Designing a minibinder against a Kocuria DUF3515 domain-containing protein

Target, a DUF3515 domain-containing protein from Kocuria: MAGRAASSSRARRRLAAGGAALTSALVLTGCGSAVAVDGAPDGANPDCAPVMLAMPADVSGMAQRETSSQGTTAYGDPSAMIVRCGVAEPGPTTQPCTDVNGVDWLISEVPDQKNQWRAVTYGRSPAVEVLFDGDRVPSSTALVDTGSAVQNIAQTRQCESVKDTLDQQGRS
Starting binder, a 77-residue minibinder: SSPEEIIDQILKAIKRIHERQGHFVVNLEEVVDLLKEYFGEDYDKNVELFKKMQREKLKPYKGGEEFIKEFEDFVDN

In silico complex, binder last:
Amino acid sequence: MAGRAASSSRARRRLAAGGAALTSALVLTGCGSAVAVDGAPDGANPDCAPVMLAMPADVSGMAQRETSSQGTTAYGDPSAMIVRCGVAEPGPTTQPCTDVNGVDWLISEVPDQKNQWRAVTYGRSPAVEVLFDGDRVPSSTALVDTGSAVQNIAQTRQCESVKDTLDQQGRS
Amino acid sequence: SSPEEIIDQILKAIKRIHERQGHFVVNLEEVVDLLKEYFGEDYDKNVELFKKMQREKLKPYKGGEEFIKEFEDFVDN
């Protein structure tokens, strides 16, 4: 059928134009290798800058990656650890406080996500959050490797010792 | 001192931390270590007494029920 050949030629020209548009969209997305991370509410706080600059280039053999937001960084592909500076300071909580090399952390497992952990600094403003996959990053590594950077934020409160408080009240 | 008196003093210390900080932010390993230090071989009996007394003493405070749950989960797991 001769009419089919003519229609096919015009359809090919439109498909070629459409193909060029798709190629342009792919090029734009290919330039963005950054990890999509929602920034923390106070991620623009100037006190986050020295923290982010001091973050390690590598954690557990996983390279640091650029992120889509201020005051954040990530490690690995897919990401095994995400750091956000400028999260809300912890409010009233019963979470255990853990000291790691002079940094106090409140650690919890992410609800409904097996072996996914959230650690937030206590007594530092702005607060720093570390999210990590416990199957890929040991908790000790996550907190030790970020702890040096976190110390760039002054500590103004610390997790209180029950033993010290008891000694003060007991006259012993 | 009786076990109840010892446990009451530990719970008073935890309450004082809450009064200063607005939070029950304490090291649960330290609390367990204190109970083991005071009670030795009687630890298992007295951790159950601690659970009972913390429900009476801490439950009325903001965050008290959460603390009670976190402590029980920590010692039972």

The site on the target has two parts. One is a set of loops: the proline- and threonine-rich stretch around P92 to P96, then Y122, then the run from R157 to S161. The other is the helix that follows, where V162, K163, T165, L166 and Q169 face the binder. In the starting design, binder helix 1 lies along the target's helix, with A13 on T165 and L166, I14 on V162, and R20 in a salt bridge with E160. The binder loop from H23 to N27 and the start of its helix 2 sit near Y122 and the prolines, while E70 on helix 4 reaches T94. All structures here, and every gain, loss or absence of change, are computed estimates, not laboratory measurements. Each step is compared with the template, the best design so far.

Step 1 makes the substitution N to Q at position 27, in the binder loop just before helix 2. N27 only grazes the target's C97. What does one more methylene in the same kind of amide side chain do?

Result: The substitution is predicted to be neutral, and the starting design remains the template. The Q27 side chain forms a hydrogen bond to the backbone of C97, while V31, on helix 2, loses its contact with V162. A small polar gain and a small nonpolar loss may roughly cancel.

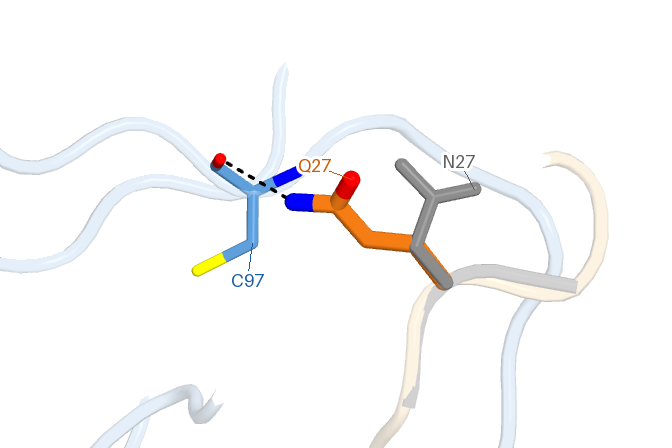
Close-up of N27Q, with the old side chain in gray, the new one in orange and the target's C97 in blue. Each close-up shows one of several predicted models, with close polar atoms joined by dashes; a bond that most other predictions lack is treated as absent in the text.

Step 2 makes two substitutions, I to W at position 14 on helix 1 and H to T at position 23 in the loop. I14 rests on the target's V162, and H23 touches P92 and Y122. How does the pair fare?

Result: Together they are predicted to be harmless, neither helping nor hurting, and the template is unchanged. W14 has no lasting contact with the target, and T23 leaves P92 and Y122 for R157. Nearby, Q21 gives up its hydrogen bond to Y122 but touches R157, and V26 and L34 let go of V162 while V25 reaches L106 and L28 reaches T94. The contacts are redistributed, which may be why the total hardly moves; the pair cannot show what either change does alone.

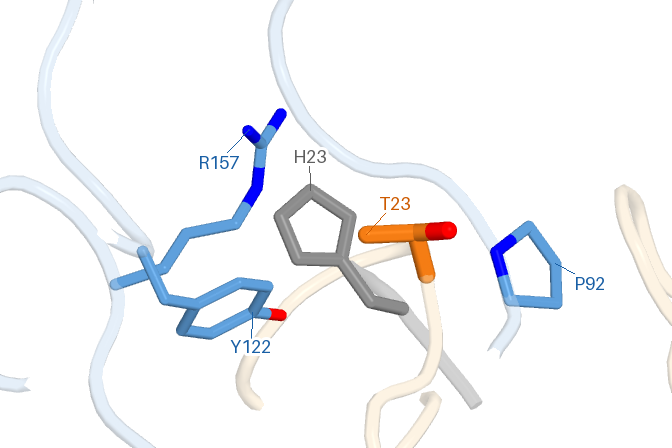
Close-up of H23T, showing the target's P92, Y122 and R157.

Step 3 makes the substitution A to Y at position 13, in the middle of helix 1. A13 sits directly against T165 and L166 on the target's helix. Is there a place for a large aromatic ring?

Result: The modelled interface deteriorates, and A13 stays in the template. The variant has no placement reliable enough for its new contacts to be read. A likely reason is size: tyrosine is far bulkier than alanine, and alanine is already in contact here.

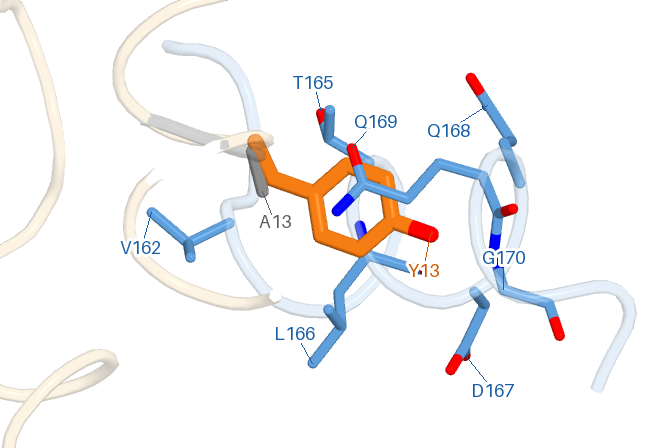
Close-up of A13Y, showing the target's V162, T165, L166, D167, Q168, Q169 and G170.

Step 4 makes two substitutions, A to S at position 13 and G to V at position 22. Serine is nearly as small as alanine but carries a hydroxyl. G22 lies in the loop after helix 1 and has no settled contact with the target. What is the combined effect?

Result: The pair is predicted to be deleterious, and the template stands. Its pose is too uncertain to show what S13 or V22 touches. A polar group against L166 may suit the site less well than a methyl, but valine also replaces a flexible glycine, so the blame cannot be assigned.

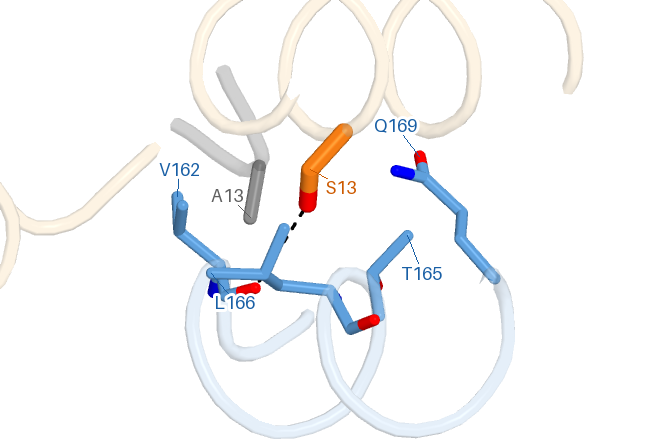
Close-up of A13S, showing the target's V162, T165, L166 and Q169.

Step 5 makes two substitutions, H to F at position 23 in the loop and L to N at position 28 at the start of helix 2. H23 touches P92 and Y122, and L28 lies on P96. What follows from a purely nonpolar ring at one position and a polar amide at the other?

Result: The pair is predicted to stabilize the complex by a large margin, and the design carrying F23 and N28 becomes the template. F23 keeps P92 and Y122 and adds G91. N28 moves from P96 to T94, where its backbone pairs with the target's backbone. V26 makes a similar backbone hydrogen bond to T93, and E70 now hydrogen-bonds to T94. Some contacts disappear, including those of V26 and V31 with V162. An aromatic, nonpolar side chain plausibly suits the surface formed by P92 and Y122, but the two changes came together and neither can claim the gain.

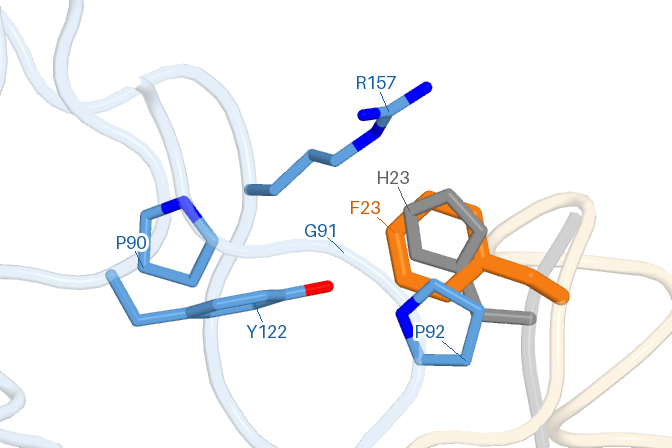
Close-up of H23F, showing the target's P90, G91, P92, Y122 and R157.

Step 6 makes the substitution I to E at position 10, on helix 1. I10 lightly touches V162 and L166. Does a charged side chain do as well there?

Result: The change is predicted to be severely damaging, and I10 is kept. No dependable pose is available for E10. The likely cause is polarity: a negative charge is poorly matched to the nonpolar side chains of V162 and L166.

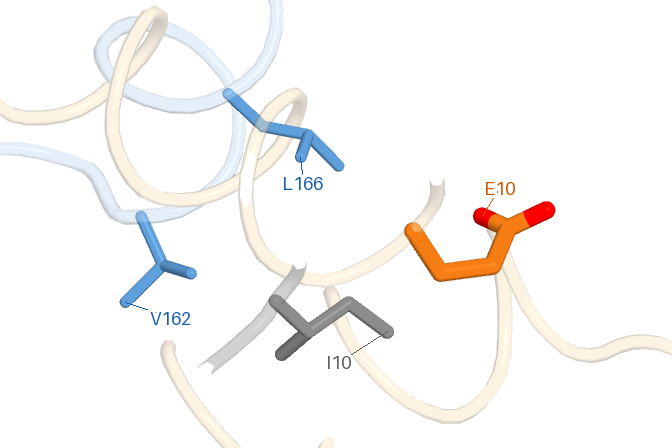
Close-up of I10E, showing the target's V162 and L166.

Step 7 makes two substitutions, A to P at position 13 and F to G at position 24. In the template, A13 touches T165 and L166 and its backbone hydrogen-bonds to Q169. F24, in the loop, pairs backbone to backbone with T93. What happens when both are replaced?

Result: The modelled interface deteriorates sharply, and the template does not change. The new contacts cannot be read with confidence. Proline commonly disrupts the middle of a helix and glycine makes a loop more flexible, so either could contribute; the step does not separate them.

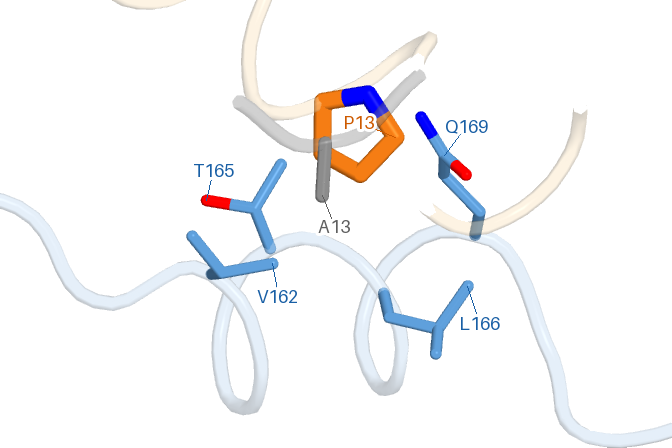
Close-up of A13P, showing the target's V162, T165, L166 and Q169.

Step 8 makes the substitution E to N at position 70, on helix 4. E70 touches T94 and hydrogen-bonds to it. Can a shorter, uncharged side chain take over?

Result: It is predicted to destabilize the complex strongly, so E70 remains. N70 keeps only a slight contact with T94 and loses the hydrogen bond. The backbone hydrogen bonds of V26 to T93 and N28 to T94 also vanish, though V26 regains V162. The shorter side chain may simply not reach T94 well enough.

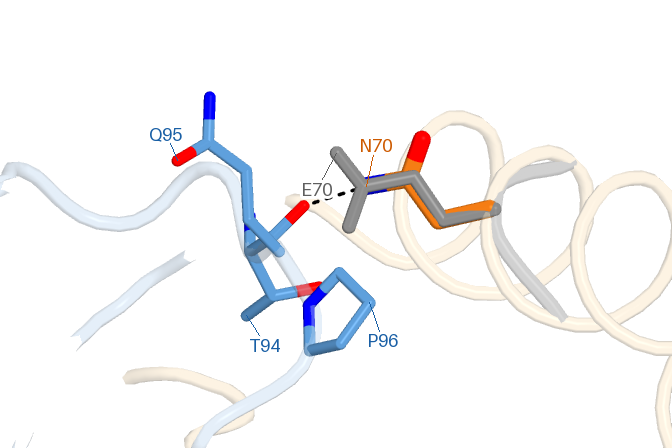
Close-up of E70N, showing the target's T94, Q95 and P96.

Step 9 makes the substitution Q to L at position 9, near the start of helix 1. Q9 hydrogen-bonds to Q169 through both its backbone and its side chain. How much does the side chain matter?

Result: The substitution is predicted to be tolerated, with no real change, and the template keeps Q9. Leucine cannot make the side-chain hydrogen bond, but the backbone one persists. R16 also loses its contact with Q169. The surviving backbone bond may be enough to hold this edge of the site.

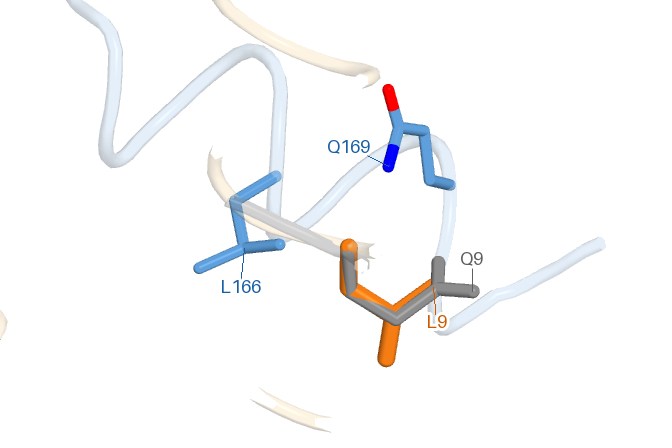
Close-up of Q9L, showing the target's L166 and Q169.

Step 10 makes two substitutions, A to L at position 13 and N to D at position 27. A13 is against T165 and L166, and N27 now rests on P96. Do a larger nonpolar residue and a new negative charge fit?

Result: The pair is predicted to be highly deleterious, and neither change is carried forward. The pose is too unsure to give contacts for L13 or D27. Leucine's extra bulk beside T165 and L166 is one plausible problem, but the charge at position 27 arrived with it, so the cause stays open.

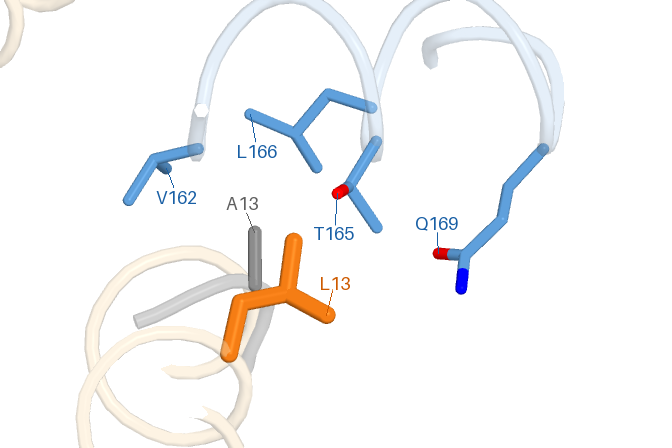
Close-up of A13L, showing the target's V162, T165, L166 and Q169.

Step 11 makes the substitution V to L at position 26, in the loop. V26 pairs with T93 through its backbone. What does a slightly longer nonpolar side chain bring?

Result: The modelled interface becomes worse, and V26 is retained. Yet L26 keeps the backbone hydrogen bond to T93 and even gains a contact with V162. The listed contacts do not explain the loss.

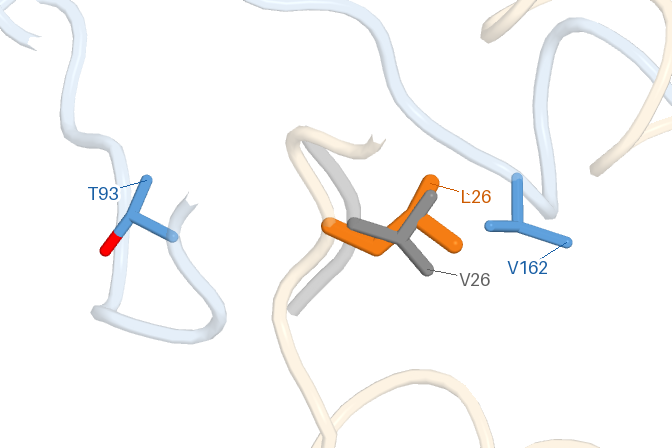
Close-up of V26L, showing the target's T93 and V162.

Step 12 makes the substitution V to Y at position 25, also in the loop. V25 rests on Y122. Would a large aromatic side chain find more to hold?

Result: It finds more, yet is predicted to be very harmful, and the template is unchanged. Y25 touches T93, C97, L106 and C159 and hydrogen-bonds to the backbone of C97, but it leaves Y122. The added bulk may cost more than these contacts return.

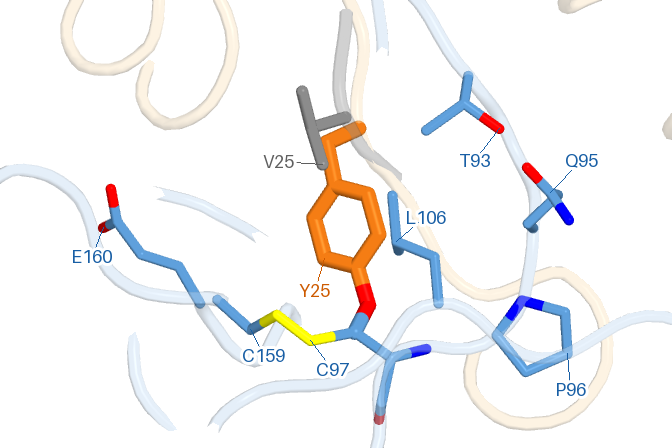
Close-up of V25Y, showing the target's T93, Q95, P96, C97, L106, C159 and E160.

Step 13 makes the substitution N to S at position 27, where N27 rests on P96. What does a smaller polar side chain do in this loop?

Result: The substitution is predicted to be advantageous, a clear gain, and S27 joins F23 and N28 in the template. S27 only brushes T94, Q95 and P96, so the gain does not come from an obvious new bond. The contacts leave it unexplained.

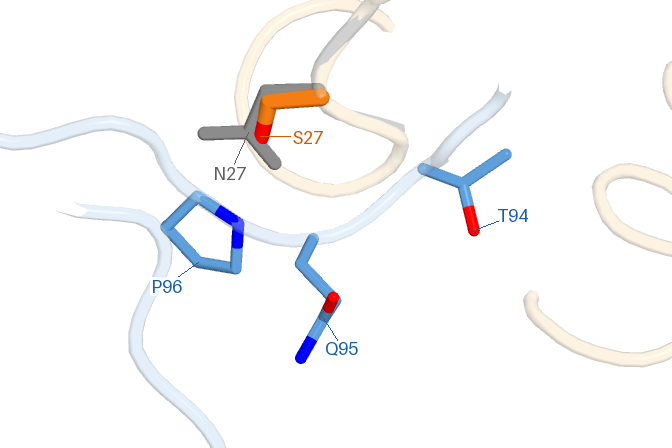
Close-up of N27S, showing the target's T94, Q95 and P96.

Step 14 makes the substitution H to Y at position 18, on helix 1. H18 has no lasting contact with the target. Does a change of ring matter here?

Result: The effect is predicted to be neutral, and H18 stays. Y18 has no lasting contact either, which fits a position that takes little part in the interface.

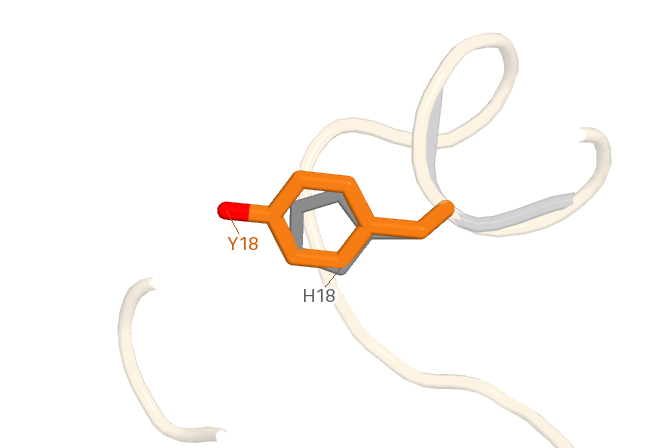
Close-up of H18Y, where no target residue is close enough to be drawn.

Step 15 makes two substitutions, R to K at position 20 on helix 1 and E to Y at position 70 on helix 4. R20 forms a salt bridge with E160 and a hydrogen bond to T165; E70 touches and hydrogen-bonds to T94. Can both be exchanged?

Result: Together they are predicted to be gravely damaging, and the template keeps R20 and E70. K20 preserves the salt bridge but not the hydrogen bond to T165. Y70 still touches T94 but no longer hydrogen-bonds to it, and R16 loses Q169. The lost polar contacts may explain the decline, without showing which change weighs more.

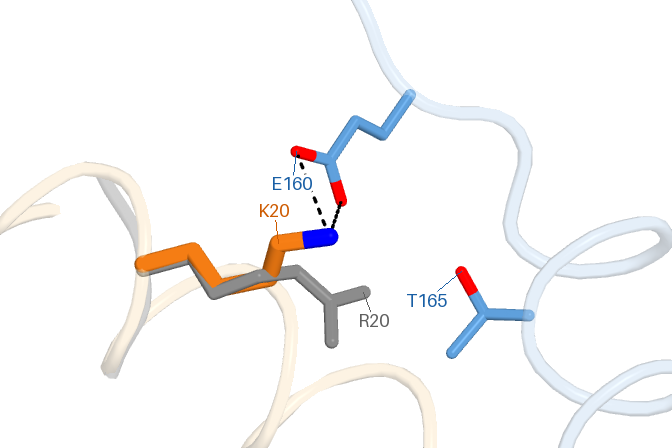
Close-up of R20K, showing the target's E160 and T165.

Step 16 makes the substitution F to H at position 67, on helix 4. F67 lies on T94. Is its nonpolar ring needed?

Result: The change is predicted to be harmless, with no gain to carry forward. H67 has only a faint contact with T94. Because the weaker contact costs so little, F67 probably contributes modestly.

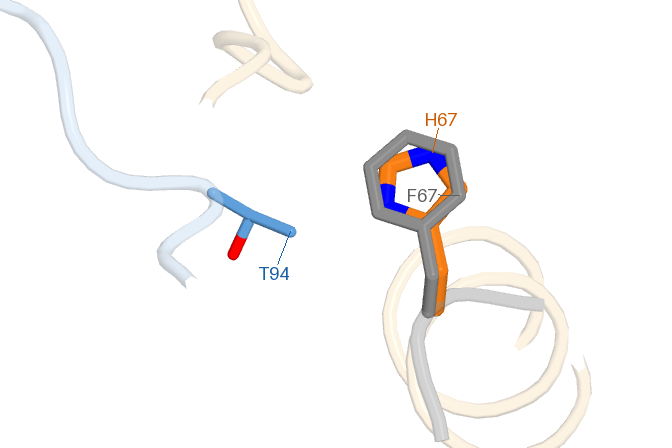
Close-up of F67H, showing the target's T94.

Step 17 makes the substitution V to L at position 25, in the loop. Leucine is nonpolar like valine, only larger. Does it serve equally well against Y122?

Result: No; the modelled interface deteriorates greatly, and V25 stays. L25 still touches Y122, but Q21 loses its contact with that residue, and the backbone hydrogen bonds of F24 and V26 to T93 are gone. The larger side chain may disturb how this loop sits.

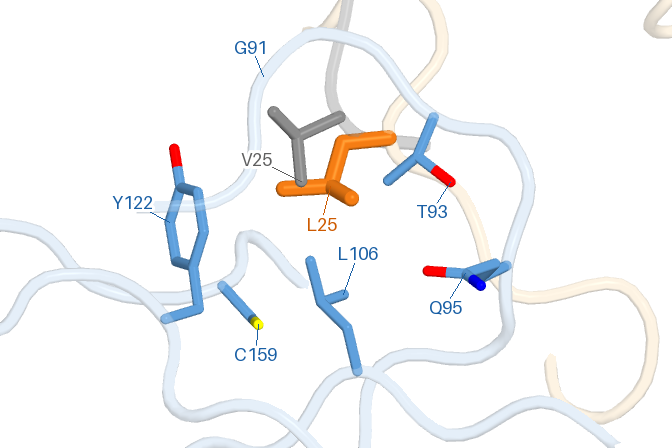
Close-up of V25L, showing the target's G91, T93, Q95, L106, Y122 and C159.

The best design overall is the template from step 13, which differs from the start by H23F, N27S and L28N. It is predicted to be far better than the starting design, with a confidently modelled interface: SSPEEIIDQILKAIKRIHERQGFFVVSNEEVVDLLKEYFGEDYDKNVELFKKMQREKLKPYKGGEEFIKEFEDFVDN

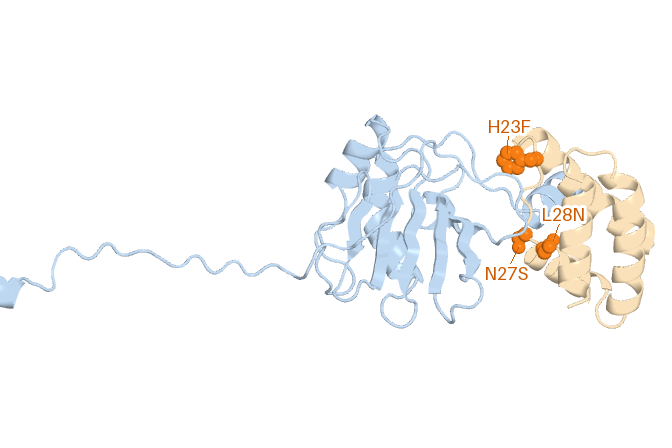
The whole final complex, with the target in pale blue, the binder in pale orange and the side chains that differ from the start as orange spheres.

What do the predictions favor against this target? Along its helix, they favor a small, nonpolar residue at binder position 13: alanine outperforms every replacement tried, though only tyrosine was tested alone. Position 10 should stay nonpolar beside V162 and L166; glutamate is strongly disfavored. R20 pairs its positive charge with E160 and also reaches T165, and is best kept, although lysine was tried only alongside a change at position 70.

At the loops, phenylalanine at position 23 suits G91, P92 and Y122, and asparagine at 28 accompanies backbone pairing with T94; their large gain is shared. Valine is favored at 25 and 26, where larger side chains lose even when they add contacts. Serine is favored at 27, for reasons the contacts do not show. Glutamate at 70 should keep its hydrogen bond to T94: asparagine alone is strongly disfavored, and tyrosine fails in company with lysine at 20.

Positions 9, 18 and 67 tolerate the single changes tried, so they offer more freedom. The main things to avoid are bulk at 13 and 25, charge at 10, and any change that costs the binder loop its backbone hydrogen bonds to T93 and T94.